# Editing a nanobody against a Pam3 gp18 baseplate plug protein

The surface covered by this nanobody was a stretch of β-strands bordered by loops, with exposed hydrophobic side chains, a few acidic ones, and backbone groups available for hydrogen bonding. It belongs to a cyanophage baseplate Pam3 plug gp18 domain-containing protein from Enterobacterales. Every structure and every change in binding described here was computed, and none was measured.

Target sequence: MLSINEIPLSADNQQFSIAIAGASYKMAVSWRDPVWCLDLFRDDSTPLALALPLVSGADLLAQHIYLNLGFALVVGTDIVGQENPTKTDLGITSHLYVVTE

Starting nanobody: QVQLQESGGGLVQPGGSLRLSCAASGSISGLISMGWYRQTPGNQRELVATITSNGITTYADSLKGRFTISRENAENTVYLQMNSLKPEDTAIYYCKYLRLDSLGRLEDYWGQGTQVTVSS

Structure prediction before any mutation:
Amino acid sequence: MLSINEIPLSADNQQFSIAIAGASYKMAVSWRDPVWCLDLFRDDSTPLALALPLVSGADLLAQHIYLNLGFALVVGTDIVGQENPTKTDLGITSHLYVVTE
Amino acid sequence: QVQLQESGGGLVQPGGSLRLSCAASGSISGLISMGWYRQTPGNQRELVATITSNGITTYADSLKGRFTISRENAENTVYLQMNSLKPEDTAIYYCKYLRLDSLGRLEDYWGQGTQVTVSS
Repeated sequence: MLSINEIPLSADNQQFSIAIAGASYKMAVSWRDPVWCLDLFRDDSTPLALALPLVSGADLLAQHIYLNLGFALVVGTDIVGQENPTKTDLGITSHLYVVTE
Repeated sequence: QVQLQESGGGLVQPGGSLRLSCAASGSISGLISMGWYRQTPGNQRELVATITSNGITTYADSLKGRFTISRENAENTVYLQMNSLKPEDTAIYYCKYLRLDSLGRLEDYWGQGTQVTVSS
């Protein structure tokens, strides 16, 4: 059974800690024109995946399955025809989801 | 495959109310969100409201609290309560179902639409 939850974001550069499936992580989200990017760290700041572009369609961590993290990160946009979050709509009409088993 | 059936559209006078419903069936696992969109002739479908699987709602700014989206998890049904209807709300209203497939890909499914006409 999949559990799917939105990670609340704002249209600002931000850093935060998040618990996913019983483990703690850190995320940094920053605008790197023309896309938003996400950096993922363990709680101790060990980097796991850096500069993941927030693009819609598939798991952002698809190239990082070897890490055995046990979750996926997926981006969706509410506006028809829009592929990626814009600089101003992140967390408003564009969304980051975490998917766990 | 997800199939969506909208209902509740019709003709209503300005100031009136309608409640749209959309029932999802088929391969309905992996739900991310359901939503309502509307379309007038010559224009693209525009966002009305969405609700996530865990109940977070988003509304188009122009609706100013006149519309409320809600969802019945056990029935896989989403509703749109539309109050204080105006002639500019006249459109075909479409339900959208957004899911994650078993390969980790986003899939959009759309209903056939239900006509809402606001006219005296």

Residues are numbered sequentially along each chain, without an antibody numbering scheme. In the starting model, the binder's CDR1 and CDR2 met the target's N-terminal strand, while CDR3 lay over target V74 and V99 and reached the loop around G57. Framework residues Y37, L47 and W110 of the binder covered the target loop from D78 to V80. Each variant was made from, and compared with, the best design so far, called the baseline.

## 1. L100M

The binder's L100, in CDR3, rested against target V74 and V99. Replacing it with methionine was predicted to be harmful, and the model no longer placed the nanobody with confidence. Methionine is also hydrophobic, but it is longer, unbranched and more flexible, so the two valines may have been better matched by the compact shape of leucine.

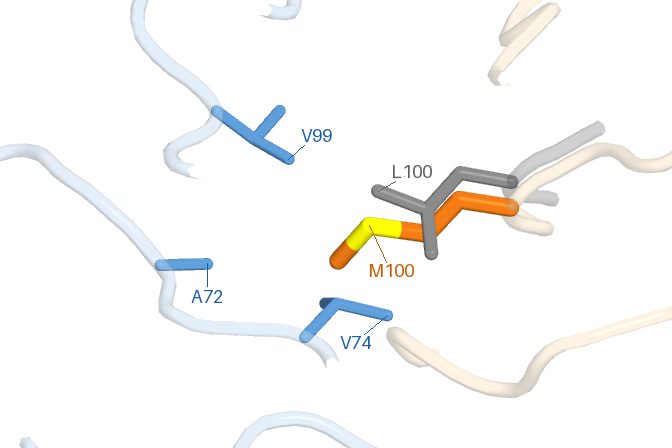
L100M beside target A72, V74 and V99, with the old side chain in gray, the new one in orange and the target's residues in blue. Only one of the repeated predictions is pictured each time, with dashes for its possible hydrogen bonds; the discussion ignores those that don't recur across predictions.

## 2. I32T

In CDR1, the binder's I32 lay against target I4 and Y97. The threonine variant was inferior by the score and had no reliable binding pose. Threonine keeps the β-branch but is smaller and carries a hydroxyl, which probably made it a poorer cover for these largely nonpolar side chains.

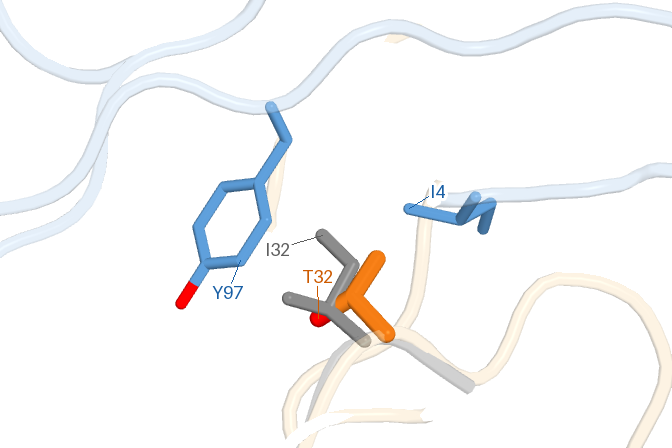
I32T with target I4 and Y97.

## 3. I32W

The same isoleucine, touching target I4 and Y97, was next changed to tryptophan. By the model, this variant was far less likely to bind, and its placement was too uncertain to read contacts from. The indole ring may simply have been too bulky. Together with the threonine result, this suggested a site suited to a medium-sized aliphatic group.

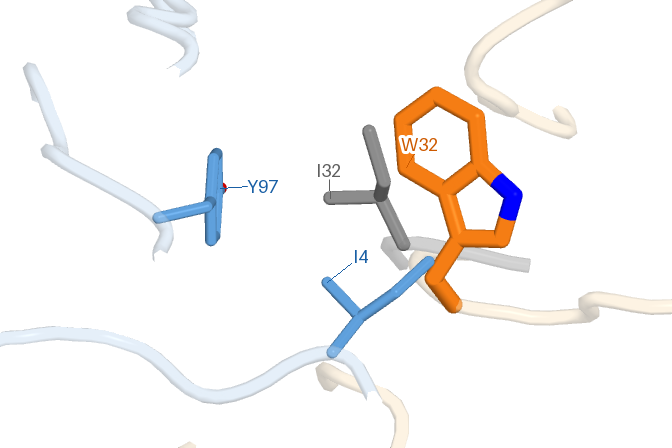
I32W laid onto the earlier design's pose, with target I4 and Y97.

## 4. N54F

The binder's N54, in CDR2, made a hydrogen bond to target N5. Phenylalanine here was computed to be strongly unfavorable, and no dependable complex emerged. A phenyl ring cannot replace the amide's hydrogen bond, and it probably put nonpolar bulk against a polar part of the strand.

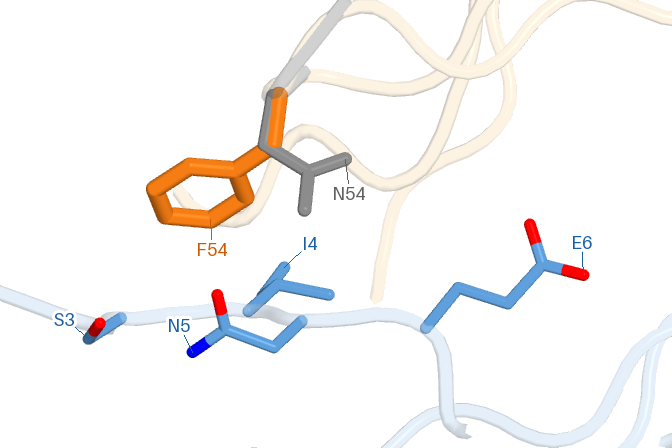
N54F next to target S3, I4, N5 and E6.

## 5. L106F

L106, in the binder's CDR3, formed a backbone-to-backbone hydrogen bond with target G57 and leaned on both G57 and V74. The change to phenylalanine was predicted to be harmful, leaving the pose uncertain. Phenylalanine could in principle make the same backbone bond, so the likelier difficulty was fitting a broad, rigid ring where leucine had been.

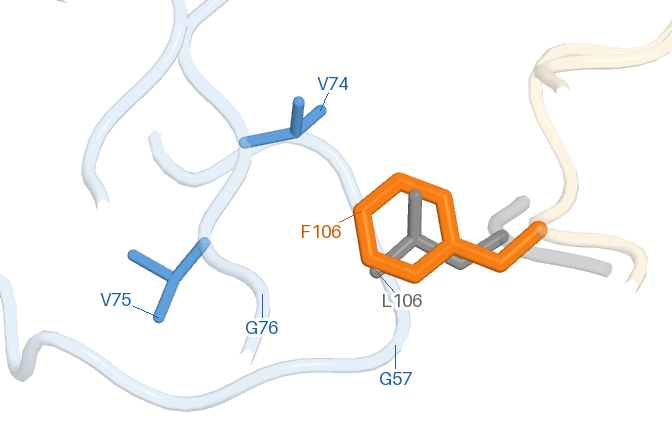
L106F with target G57, V74, V75 and G76.

## 6. L106P

Proline was then tried in place of the same leucine, with its backbone bond to target G57 and its contact with V74. The variant was far inferior by the score, and the model could not settle on how it bound. Proline has no amide hydrogen to donate and restricts the backbone, either of which could have upset the pairing with G57.

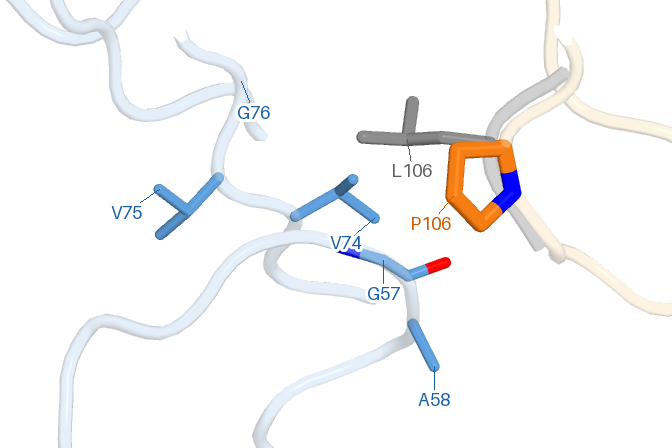
L106P laid onto the earlier design's pose, with target G57, A58, V74, V75 and G76.

## 7. T52N

The binder's T52, in CDR2, only grazed target E6 and Y97. With asparagine there, the nanobody was far more likely to bind, by the model. N52 made a hydrogen bond to E6, presumably because its amide extended a little farther than the threonine hydroxyl and could donate to the glutamate. T52N became part of the baseline.

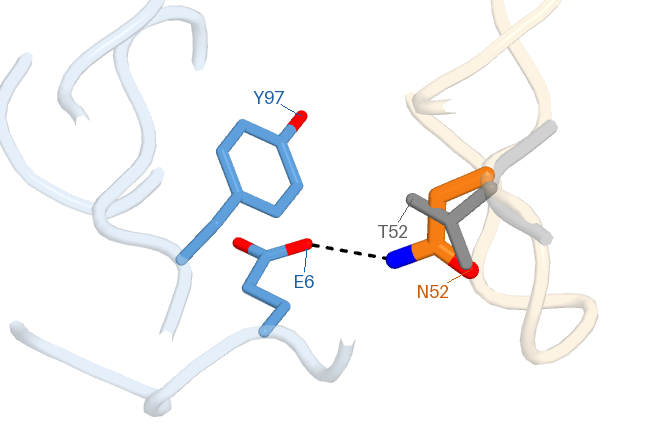
T52N with target E6 and Y97.

## 8. N52R

The new asparagine, hydrogen-bonded to target E6, was exchanged for arginine. The edit was predicted to be harmless, with no real gain. R52 formed a salt bridge with E6 and lay against E6, H95 and Y97, but the binder's N54 lost its hydrogen bond to target N5, and its T58 lost contact with target T93. These gains and losses may have cancelled, and the baseline kept N52.

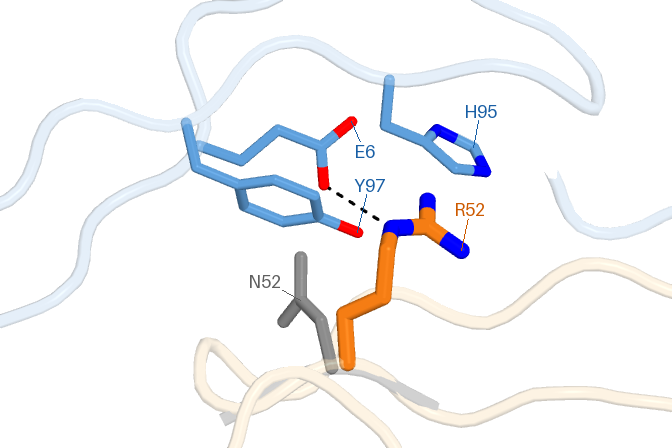
N52R among target E6, H95 and Y97.

## 9. L106E

The binder's L106, paired with target G57 and touching V74, was changed to glutamate. This was computed to be unfavorable. E106 kept the backbone pairing, added a hydrogen bond to the G57 backbone, and touched target S56, G57 and V74. Elsewhere, binder N52 gained contact with target Y97 and binder G104 a backbone bond with D59, while binder T58 lost its bond to the backbone of I92.

The added contacts did not account for the result. One plausible cost was the partial burial of a carboxylate beside V74, where leucine offered a nonpolar partner.

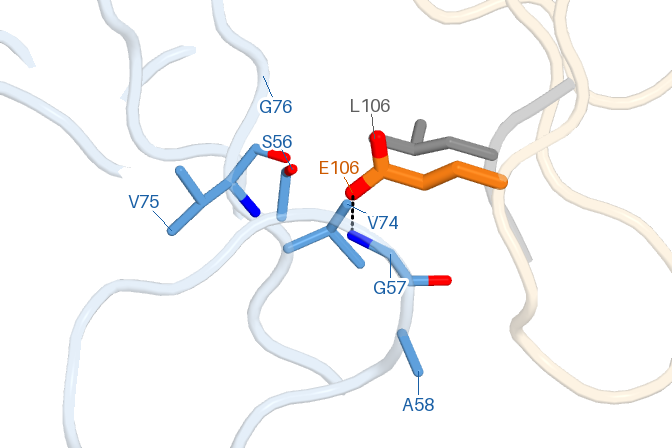
L106E with target S56, G57, A58, V74, V75 and G76.

## 10. L98R

L98, in the binder's CDR3, had no consistent contact with the target. The arginine variant was superior by the score. R98 made a hydrogen bond to the backbone of target T77, a reach that probably depended on its long side chain and terminal donors. The neighboring target D78 may also have suited a positive charge, though no salt bridge was seen. L98R joined T52N in the baseline.

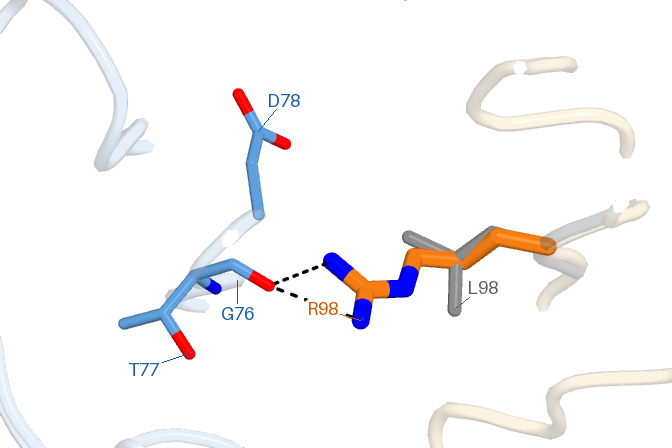
L98R near target G76, T77 and D78.

## 11. R105Y

The binder's R105, also in CDR3, just brushed target G57. By the model, a tyrosine there left the nanobody about as likely to bind as before. Y105 settled against target A58, but this contact apparently added little, as might be expected at the rim of an interface. The edit was not carried forward.

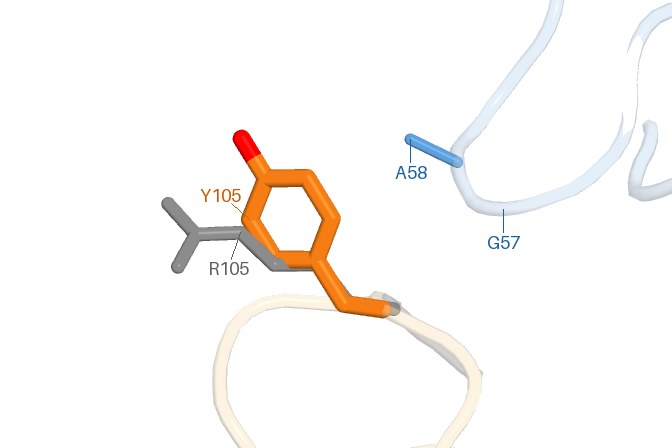
R105Y beside target G57 and A58.

## 12. G104Y

The binder's G104 had made a backbone bond with target D59 in the starting design, but in the current baseline it only skimmed G57, A58, D59 and V74. Changing it to tyrosine was predicted to be helpful. Y104 lay against target L2, A72 and V99, so its ring probably covered hydrophobic surface that glycine had left open, extending the patch around binder L100. G104Y was added to the baseline.

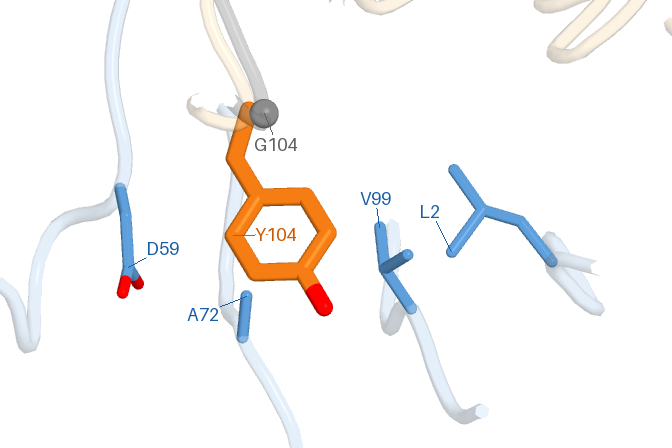
G104Y with target L2, D59, A72 and V99.

## 13. R98H

The binder's R98, bonded to the backbone of target T77, was replaced by histidine. The variant proved far inferior by the score. H98 made only a glancing contact with target G76, and although binder Y104 picked up a contact with target D59, the T77 bond was gone. Histidine is shorter and mostly uncharged, and it probably could not span the gap.

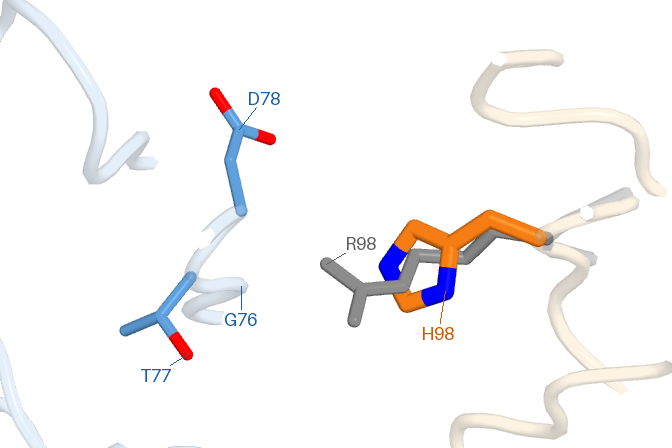
R98H near target G76, T77 and D78.

## 14. S53W

In the baseline, the binder's S53 in CDR2 was only in light contact with target I4. Tryptophan was computed to be neither favorable nor unfavorable. W53 spread over target I4, N5, E6 and Y97, but binder N52 lost its bond to E6, and binder T58 lost both its bond to the I92 backbone and its contact with T93. The ring seemed to gain surface by displacing the rest of CDR2, and the baseline kept its serine.

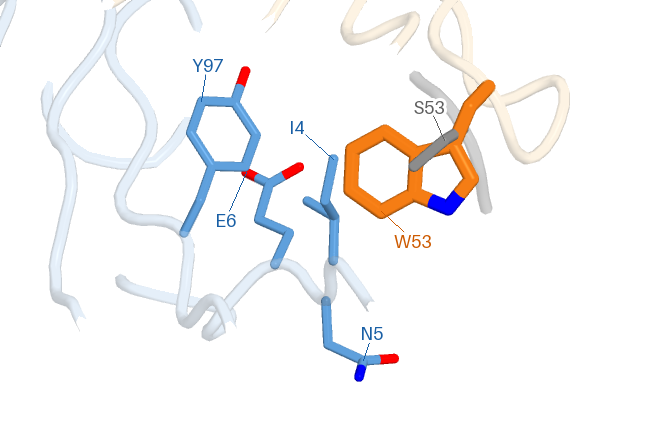
S53W with target I4, N5, E6 and Y97.

## 15. L100R

The binder's L100, by now touching target I4 as well as V74 and V99, was changed to arginine. The prediction was that this would be very harmful. R100 gave up all three contacts and lay against target L2, which binder Y104 no longer touched. The charged side chain probably turned away from the hydrophobic patch and disturbed its neighbor. As with methionine, a long, flexible chain was a poor substitute for leucine.

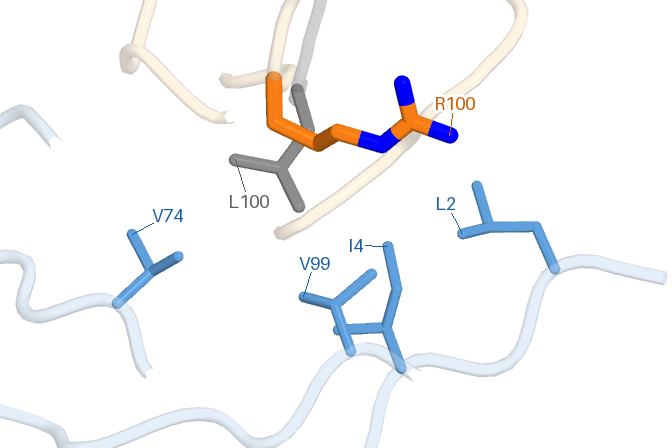
L100R with target L2, I4, V74 and V99.

## 16. R98Y

Tyrosine was put in place of the binder's R98, the partner of the target's T77 backbone. By the model, the variant was far less likely to bind. Y98 rested on target G76 without bonding to T77. Binder Y104 gained contact with target D59 but lost V99, and binder L106 lost its backbone bond with G57, suggesting that the ring had shifted CDR3. Of the four residues seen at position 98, only arginine made the T77 bond.

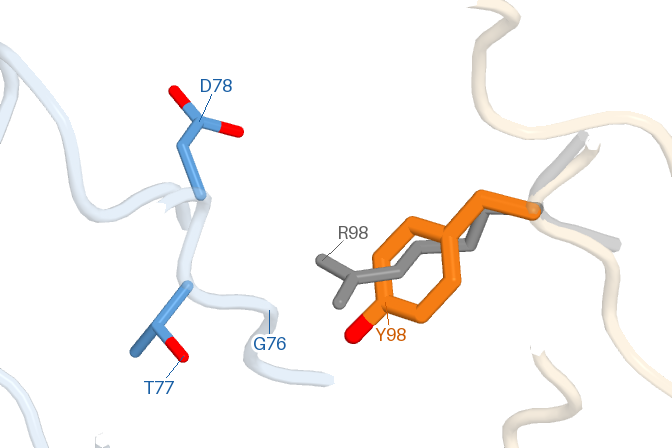
R98Y near target G76, T77 and D78.

## The resulting design and what the target wants

The best design carried T52N, L98R and G104Y. It was far superior to the start by the score, and its interface was predicted with confidence.

Final nanobody: QVQLQESGGGLVQPGGSLRLSCAASGSISGLISMGWYRQTPGNQRELVATINSNGITTYADSLKGRFTISRENAENTVYLQMNSLKPEDTAIYYCKYRRLDSLYRLEDYWGQGTQVTVSS

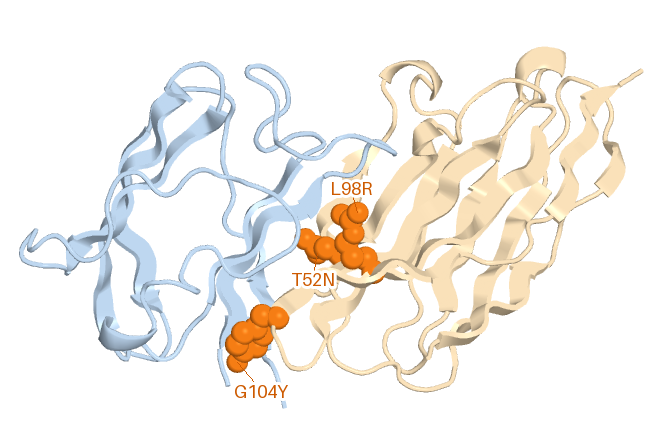
The whole final complex, with the target in pale blue, the binder in pale orange and the side chains that differ from the start as orange spheres.

The predictions favored a closely fitted nonpolar center. Binder I32 covered target I4 and Y97, L100 covered I4, V74 and V99, and L106 touched V74 while pairing with the G57 backbone. An aromatic ring at binder position 104 extended this cover to target L2, A72 and V99.

Around that center, the predictions favored hydrogen-bonding side chains of the right reach: asparagine at binder position 52 for target E6, with arginine about equal, and arginine at 98 for the T77 backbone. Binder N54 ended up bonded to the E6 backbone, and T58 to the I92 backbone. Framework residues Y37, L47 and W110 still covered the target's D78 to V80 loop, though their contribution was never tested.

The predictions argued against threonine or tryptophan at binder position 32, methionine or arginine at 100, and phenylalanine, proline or glutamate at 106. They also disfavored rings in place of N54 or R98. Aromatics at 53 and 105 were tolerated but brought no predicted gain, so added contact was most promising where it reached unused target surface and left the existing hydrogen bonds in place.